The target is an aspartyl protease from *Capnocytophaga*, possibly one domain of it, and the binder is a nanobody.

Target sequence: MGHTLKKFLIKKKGYVSVSLESIDTLHFILYATVNGKSGRFILDTGASNTCIGENWADYFELIAERSEIRATGAGTDTLKTQTSVGNSLQIGDVIIKKQPLLIFDLSHINRALAEFGAEPVQGIIGADILLKKKAVIDYAQSQLYLQRR

Starting nanobody, the first reference: QVQLQESGGGLVQAGGSLRLSCAASGRTFSSNGMGWFRQAPGKEREFVAAINWNGGLTKYVDSVKGRFTISRDNSKNTVYLEMNSLKPEDTAVYYCGATLLSSLVSGHPGFYAYWGQGTQVTVSS

Predicted structure:
Amino acid sequence: MGHTLKKFLIKKKGYVSVSLESIDTLHFILYATVNGKSGRFILDTGASNTCIGENWADYFELIAERSEIRATGAGTDTLKTQTSVGNSLQIGDVIIKKQPLLIFDLSHINRALAEFGAEPVQGIIGADILLKKKAVIDYAQSQLYLQRR
Amino acid sequence: QVQLQESGGGLVQAGGSLRLSCAASGRTFSSNGMGWFRQAPGKEREFVAAINWNGGLTKYVDSVKGRFTISRDNSKNTVYLEMNSLKPEDTAVYYCGATLLSSLVSGHPGFYAYWGQGTQVTVSS
């Protein structure tokens, strides 16, 4: 299945293949480049949005914006989310321009990874990218396929 | 931010049943992985059960397998722990936790970023 699927996706459907690193109880890790800077990312199919650890925002040259949703009425509070827009994200040969990225504190995840002897991650690749690029994940071959166009 | 509130604890006789609820509030957490932990007096907090974002994967500590069931209702932002055949050794404060890694099903508390206040479960012999 793996060689036949890979051949079909790459040759017939215009996909790019990206190798995944597998770790114990976590899903896959892959390398990606944000604004020209490389980082390690957890692949999380259930995460709605791709995010960057806040300690790495300067390294990736992100410009943070505060998103506010104000509920009107009886003294309701504003909900705030830090985001960055206009970023370039590259995974393998696939380049995604103007990619919105959320900025979160991932330090607890990296502390937990360190207890397993794993290198830190700089972010999480989520469903926003996977849906946009019609991703296929081959668990048996540890490959991620992204549609080039 | 996610805020978590446990409920459903109480006093029950051995062999009885309880259902714990953990209600999550916050706009960004429709896809968190969730877990239950417990802490008995004089003991360290221990893992009980975990569930991924869509309920497709679960994990239990061996001592509760077959007796406890974790489940979730994402339309209500609530995770449940149904506890059957309760034993005195199940007596503890039960805490729910949430992880940003939606697909993670882990017993390691370090992956959980948000915690509730806890609910007391007391099982009398």
């Amino acid at each position: 299945m793996g060689h036949t699927l890979k051949k079909f996706l790459i040759k017939k459907k215009g996909y790019v293949s990206v190798s995944l690193e597998s770790i114990d109880t976590l899903h896959f890790i892959l390398y990606a480049t944000v604004n020209g800077k490389s980082g390690r990312f957890i692949l999380d199919t259930g995460a709605s949005n791709t995010c960057i650890g806040e300690n790495w925002a300067d390294y990736f040259e992100l410009i943070a914006e505060r998103s506010e949703i104000r509920a009107t009425g009886a003294g309701t509070d504003t909900l705030k989310t830090q985001t960055s827009v206009g970023n370039s994200l590259q995974i393998g040969d696939v380049i995604i321009k103007k990619q919105p990225l959320l900025i979160f504190d991932l330090s607890h995840i990296n502390r937990a990874l360190a207890e397993f002897g794993a290198e830190p991650v700089q972010g999480i690749i989520g469903a926003d990218i996977l849906l946009k690029k019609k991703a296929v994940i081959d668990y048996a071959q540890s490959q991620l396929y992204l549609q080039r166009r | 931010q996610v805020q978590l509130q446990e409920s459903g604890g109480g006093l029950v006789q051995a062999g009885g049943s309880l259902r714990l609820s953990c209600a999550a509030s916050g706009r960004t957490f429709s896809s968190n992985g969730m877990g239950w932990f417990r802490q008995a007096p004089g003991k360290e907090r221990e893992f009980v059960a975990a569930i991924n974002w869509n309920g497709g994967l679960t994990k239990y500590v061996d001592s509760v397998k077959g007796r406890f069931t974790i489940s979730r209702d994402n339309s209500k932002n609530t995770v449940y722990l149904e506890m059957n055949s309760l034993k005195p050794e199940d007596t503890a404060v039960y805490y729910c936790g949430a992880t940003l890694l939606s697909s993670l099903v882990s017993g390691h508390p370090g992956f959980y970023a948000y915690w509730g206040q806890g609910t007391q479960v007391t099982v009398s012999s």

Every structure here is modelled, and the effect of each sequence change is inferred from how a structure predictor rates the interface, not measured. Numbering runs sequentially along each chain.

### Trial 1: L101F, S102L, L104Q, G110T

What happens when four CDR3 positions of the binder change together, with L101F, S102L, L104Q and G110T? Predicted binding is strongly reduced, and the reference stays as it is. In the reference, binder Leu101 packs against target Ile42, Ile109 and Ile124, while Leu104 rests on target Leu26. Binder Ser102 hydrogen-bonds to target Asp44 through both backbone and side chain, and its side chain also reaches the backbones of Gly46 and Ala47. The modelled variant has no reliable placement, so its new contacts are unknown. One likely factor is that leucine at 102 cannot make the serine side chain's hydrogen bonds, though four replacements share the result.

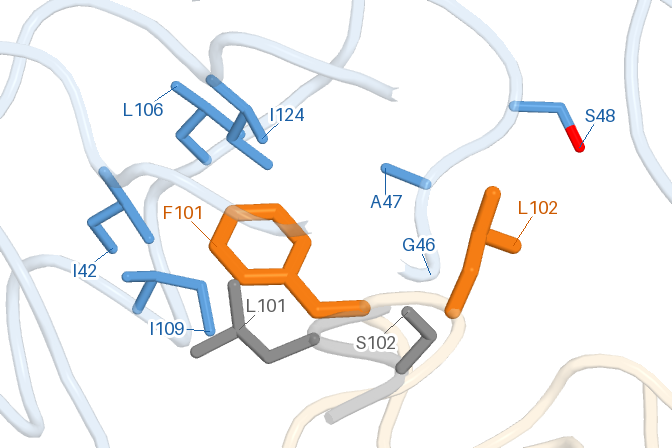
Close-up of L101F and S102L, with the old side chains gray, the new ones orange and target residues such as Ile42, Gly46, Ala47, Ile109 and Ile124 blue. Here and below, any dashes link polar atoms that lie close in one sampled model; a bond that most other predictions lack is treated as absent in the text.

### Trial 2: S31G, S103L, H108N

Can the binder take S31G in CDR1 along with S103L and H108N in CDR3? Predicted binding is reduced, so these replacements are dropped. Binder Ser31 only grazes the target, near Gly46 and Ser48. Ser103 does more: it packs on target His27 and hydrogen-bonds to Asp44 through backbone and side chain. Binder His108 hydrogen-bonds to target Glu115 and packs on Phe116. No trustworthy pose shows what replaces these contacts. Leucine at 103 gives up a polar side chain beside an acidic residue, which may be part of the cost.

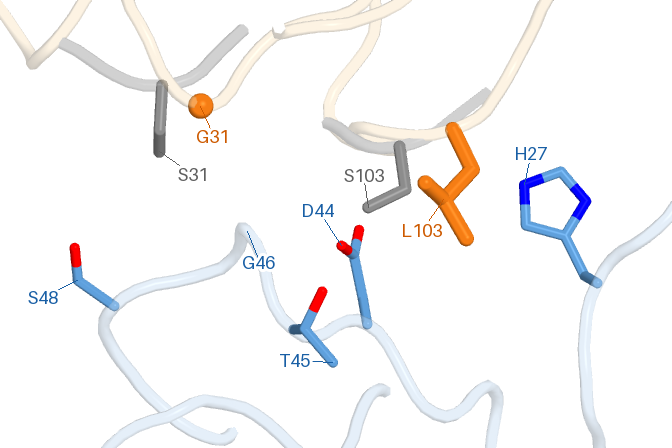
Close-up of S31G and S103L, with target residues including His27, Asp44, Gly46 and Ser48.

### Trial 3: L100T, G110N, F111Q, A113H

Would CDR3 work with more polar side chains, through L100T, G110N, F111Q and A113H? Predicted binding is strongly reduced, and the reference is kept. Binder Phe111 sits on target Leu26, Ala112 and Phe116, while Leu100 and Ala113 both pack on target His108. Gly110 lies at the edge of the contact, near His108 and Ala112. The variant's own contacts cannot be read with confidence. A plausible reason is that glutamine is a poor substitute for phenylalanine on a largely nonpolar surface.

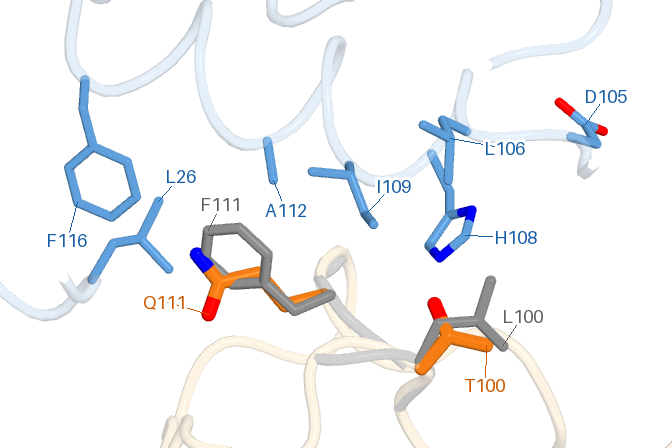
Close-up of L100T and F111Q, the variant laid onto the earlier design's pose, with target residues including Leu26, His108, Ala112 and Phe116.

### Trial 4: S103L, S106A, A113V

How does S103L fare in different company, with S106A and A113V also in CDR3? Predicted binding is strongly reduced again, and nothing is carried forward. Binder Ser103 has the contacts described above, to target His27 and Asp44. Ser106 has no lasting contact with the target, and Ala113 packs on target His108. The new arrangement is not predicted clearly. Losing the serine's side-chain hydrogen bond to Asp44 is again a reasonable suspect, but S103L has not been tried alone.

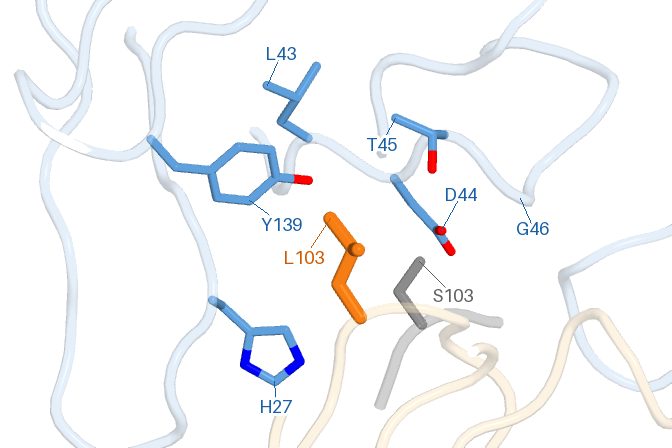
Close-up of S103L, with target residues including His27, Asp44, Thr45 and Gly46.

### Trial 5: S102N, G110D, Y112Q

If position 102 stays polar, does S102N succeed alongside G110D and Y112Q, all in CDR3? Predicted binding is strongly reduced, and the reference does not change. Binder Ser102 holds its hydrogen bonds to target Asp44 and to the backbones of Gly46 and Ala47. Gly110 and Tyr112 make only marginal contact, both near target His108. The model offers no dependable pose for the variant. Asparagine can also hydrogen-bond, so polarity alone does not account for the drop, and the contacts do not show which replacement matters most.

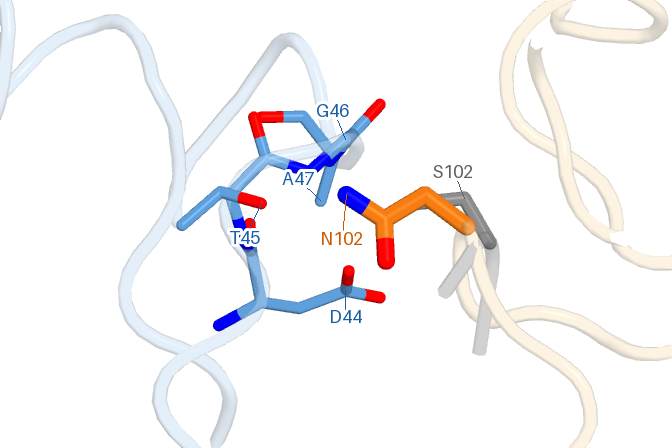
Close-up of S102N, the variant laid onto the earlier design's pose, with target residues Asp44, Thr45, Gly46 and Ala47.

### Trial 6: R27P, S102P, A113E

What if proline enters at two places, R27P in CDR1 and S102P in CDR3, together with A113E in CDR3? Predicted binding is improved, and all three replacements enter the new reference. At 102, the serine's hydrogen bonds disappear, and proline instead packs on target Asp44, Gly46 and Gly73. Residue 27 moves from target Leu79 to Asp77, while residue 113 stays against target His108. The whole pose shifts: binder Ser31 now hydrogen-bonds to the backbone of Gly73, Leu100 packs on Gly75, and His108 packs on Glu115. Proline's compact, nonpolar ring may suit the surface around Gly46, but the three contributions cannot be separated.

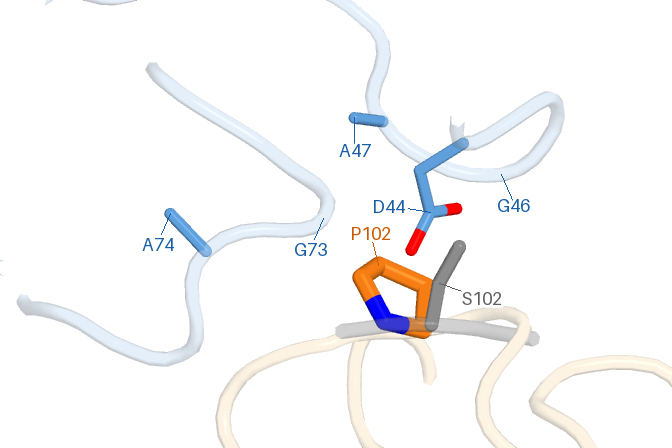
Close-up of S102P, with target residues including Asp44, Gly46, Ala47 and Gly73.

### Trial 7: N32Y, W53F, L104V, Y114P

Does the new reference accept N32Y in CDR1, W53F in CDR2, and L104V and Y114P in CDR3? Predicted binding is improved once more, and all four are carried forward. Phe53 keeps tryptophan's packing on target Gly46, and Val104 keeps leucine's place on target His27. Positions 32 and 114 go from faint contact near Gly75 to none that lasts. The pose shifts again: binder Ser31 exchanges its bond to the Gly73 backbone for one to Ser48, Leu100 moves from Gly75 to Phe104, and Glu113 gains a hydrogen bond to target His108. Pro102 lets go of Gly73. The smaller nonpolar side chains at 53 and 104 probably fit well enough to keep their contacts, though the gain belongs to the group.

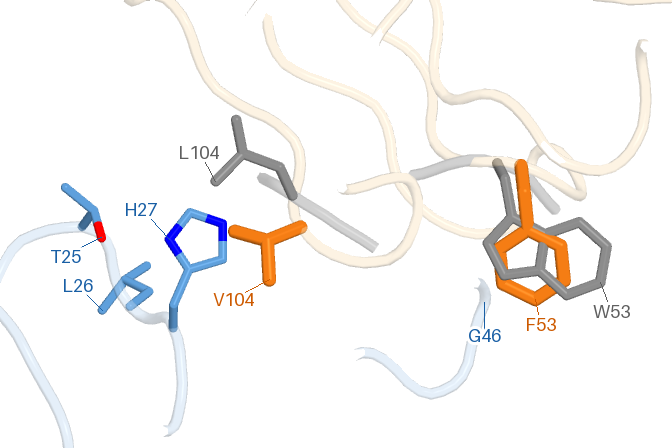
Close-up of W53F and L104V, with target residues Thr25, Leu26, His27 and Gly46.

### Trial 8: P102K, G110R, F111L

Can CDR3 carry two positive charges, with P102K and G110R, while F111L trims an aromatic? Predicted binding is strongly reduced, and the reference holds. Binder Pro102 now packs on target Asp44, Gly46 and Ala47. Phe111 covers Thr25, His27, Ile109, Ala112 and Leu113, and Gly110 skims past His108, Ile109 and Ala112. The variant's contacts remain unresolved. Lysine near Asp44 might look attractive on charge alone, so the cause may lie elsewhere, perhaps in leucine filling less space than phenylalanine.

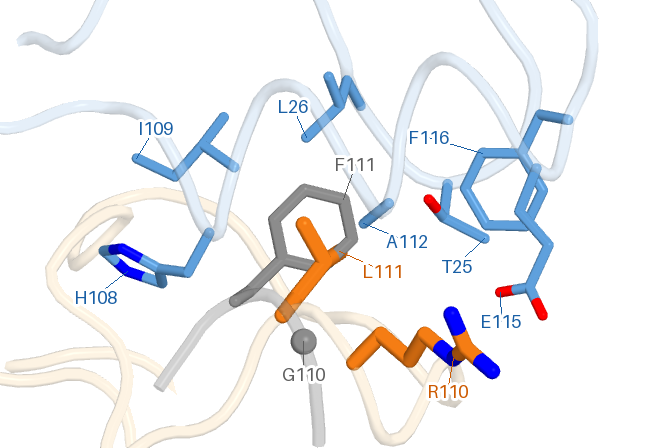
Close-up of G110R and F111L, with target residues including Thr25, His108, Ile109 and Ala112.

### Trial 9: F53I, G110N, F111L, Y112F

What follows from F53I in CDR2 with G110N, F111L and Y112F in CDR3? Predicted binding is strongly reduced, leaving the reference in place. Binder Phe53 packs on target Gly46, and Phe111 spans the patch from Thr25 to Leu113. Gly110 and Tyr112 touch only lightly. No clear pose emerges for the variant. F53I and F111L each remove an aromatic ring from a contact position, which may contribute.

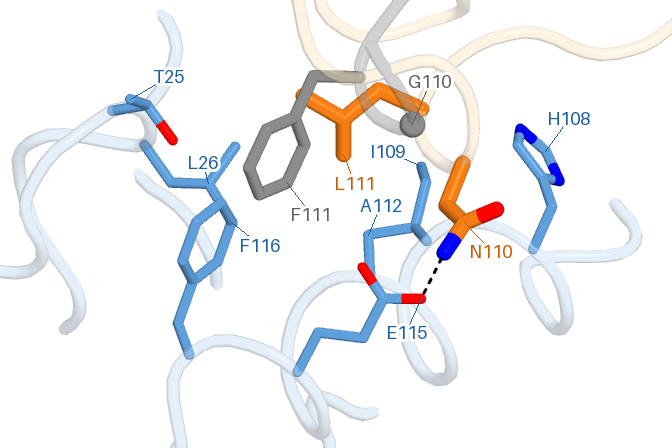
Close-up of G110N and F111L, with target residues including Thr25, His108, Ile109 and Ala112.

### Trial 10: S31T, Y112F, E113Y

Are gentler-looking changes tolerated, with S31T in CDR1 and Y112F and E113Y in CDR3? Predicted binding is reduced, and the reference survives. This time the new contacts can be read. Thr31 packs on target Phe104 but loses serine's hydrogen bond to Ser48. Tyr113 still packs on target His108, without glutamate's hydrogen bond, and Phe112 stays marginal. Elsewhere, binder Thr28 gains Thr81 and Phe53 gains Ala47 and Ser48, while Leu101 loses His27 and Pro102 loses Asp44. The added packing apparently does not make up for the lost contacts.

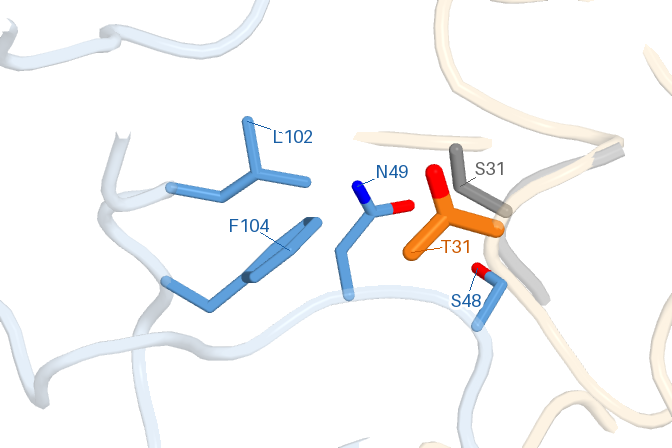
Close-up of S31T, the old binder laid onto the new pose, with target residues Ser48, Asn49, Leu102 and Phe104.

### Trial 11: L100I, P102W, F111L

Do nonpolar swaps keep CDR3 working, with L100I, P102W and F111L? Predicted binding is strongly reduced, and none is kept. Binder Leu100 packs on target Phe104 and Ile109, Pro102 on Asp44, Gly46 and Ala47, and Phe111 on its broad patch. What the variant touches is uncertain. Since every new side chain is largely nonpolar, size and shape probably matter here as well as polarity.

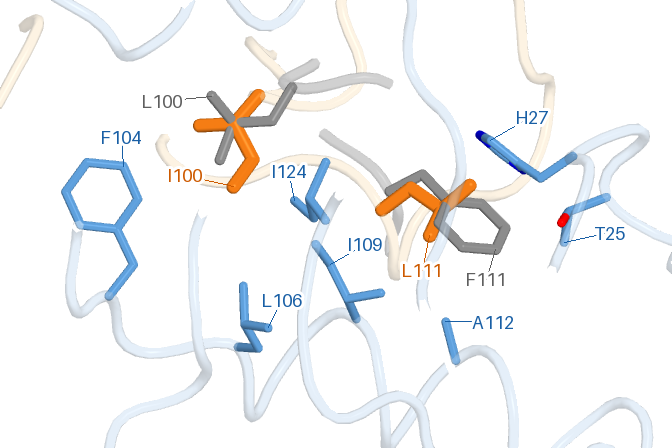
Close-up of L100I and F111L, with target residues including Thr25, His27, Phe104, Ile109 and Ala112.

### Trial 12: F53Y, L101Y, S103D, G110S

Could extra polar groups help, through F53Y in CDR2 and L101Y, S103D and G110S in CDR3? Predicted binding is strongly reduced, and the reference remains. Binder Ser103 hydrogen-bonds to target Asp44 through its backbone, and its side chain reaches Asp44, Thr45 and the backbone of Gly46. Leu101 packs on target His27, Ile42, Ile109 and Ile124. The variant cannot be placed reliably. Aspartate at 103 would bring a negative charge close to Asp44, a likely source of repulsion.

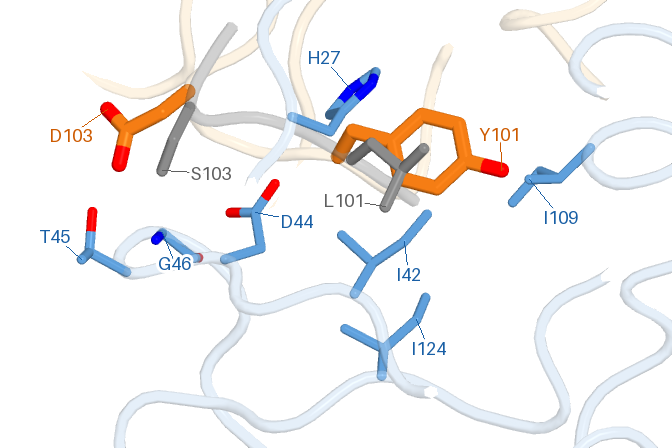
Close-up of L101Y and S103D, the variant laid onto the earlier design's pose, with target residues including His27, Ile42, Asp44, Gly46 and Ile109.

### Trial 13: S31Q, L101Q, Y112T, E113Y

What does glutamine do at two contact positions, S31Q in CDR1 and L101Q in CDR3, with Y112T and E113Y? Predicted binding is strongly reduced, so the reference stands. At stake are the hydrogen bonds from binder Ser31 to target Ser48 and from Glu113 to His108, plus Leu101's nonpolar packing. The resulting contacts are not defined. Glutamine is probably too polar for the isoleucine-rich site that holds Leu101.

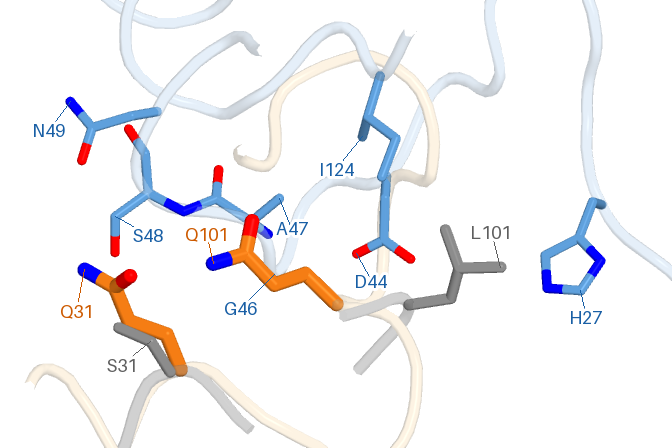
Close-up of S31Q and L101Q, the variant laid onto the earlier design's pose, with target residues including His27, Gly46, Ser48 and Ile124.

### Trial 14: L100W, F111L, Y112P

Does a larger aromatic at 100 compensate for a smaller side chain at 111, in the CDR3 set L100W, F111L and Y112P? Predicted binding is strongly reduced, and the reference is retained. Binder Leu100 packs on target Phe104 and Ile109, Phe111 lies across Thr25, His27, Ile109, Ala112 and Leu113, and Tyr112 only brushes His108. The variant's interface is unclear. Tryptophan may simply be too bulky for leucine's place.

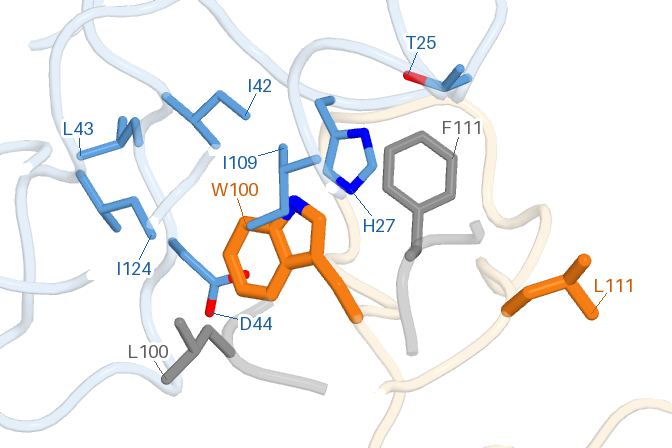
Close-up of L100W and F111L, the variant laid onto the earlier design's pose, with target residues including Thr25, His27, Ile42, Ile109 and Ile124.

### Trial 15: L100D, P102S, V104L

What if P102S and V104L restore two starting residues while L100D adds a charge, all in CDR3? Predicted binding is strongly reduced, and the reference is unchanged. Binder Leu100 sits against target Phe104 and Ile109, Pro102 against Asp44, Gly46 and Ala47, and Val104 against His27. No firm contacts can be assigned to the variant. A charged aspartate probably fits badly beside phenylalanine and isoleucine, but the two reversions may also contribute.

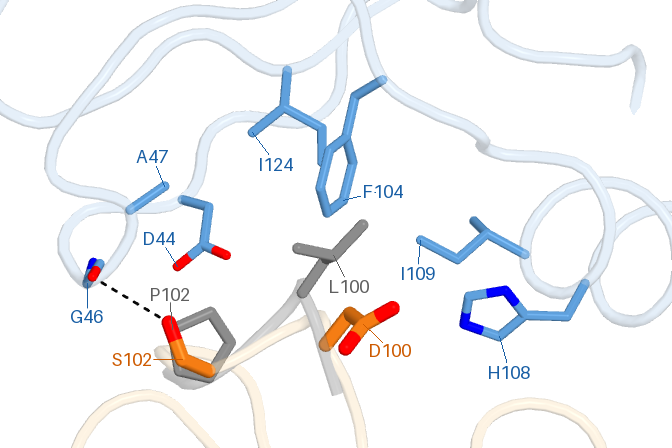
Close-up of L100D and P102S, with target residues including Asp44, Gly46, Phe104, His108 and Ile109.

### The overall best

The best design overall is the one formed in trial 7. Its predicted binding is greatly improved over the start, with moderate confidence in the modelled interface.

Final sequence: QVQLQESGGGLVQAGGSLRLSCAASGPTFSSYGMGWFRQAPGKEREFVAAINFNGGLTKYVDSVKGRFTISRDNSKNTVYLEMNSLKPEDTAVYYCGATLLPSVVSGHPGFYEPWGQGTQVTVSS

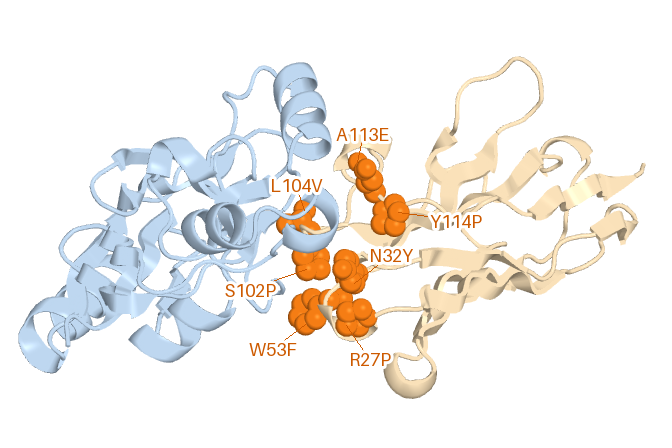
The whole final complex, with the target pale blue, the binder pale orange and the side chains that differ from the start shown as orange spheres.

### What this target wants from a binder

The predictions favor a CDR3 with a nonpolar core. Leucine at 100 and 101 and phenylalanine at 111 face target residues such as His27, Ile42, Phe104 and Ile109, and every set that replaces any of them loses ground, even with other nonpolar residues. Beside Asp44, they favor a small hydrogen-bonding serine at 103, where both leucine and aspartate appear in losing sets. Proline at 102 and a compact nonpolar residue at 104 belong to the best design, as does phenylalanine at 53, against Gly46.

Near the edges, serine at 31 and glutamate at 113 offer hydrogen bonds to target Ser48 and His108, and binder His108 offers one to Glu115. Glycine at 110 is best left alone, since each set that adds a side chain there does badly. The main things to avoid are polar or charged groups in the nonpolar core, and a negative charge at 103. Because all these replacements were tried in groups, each preference is a modelled tendency, not an isolated effect.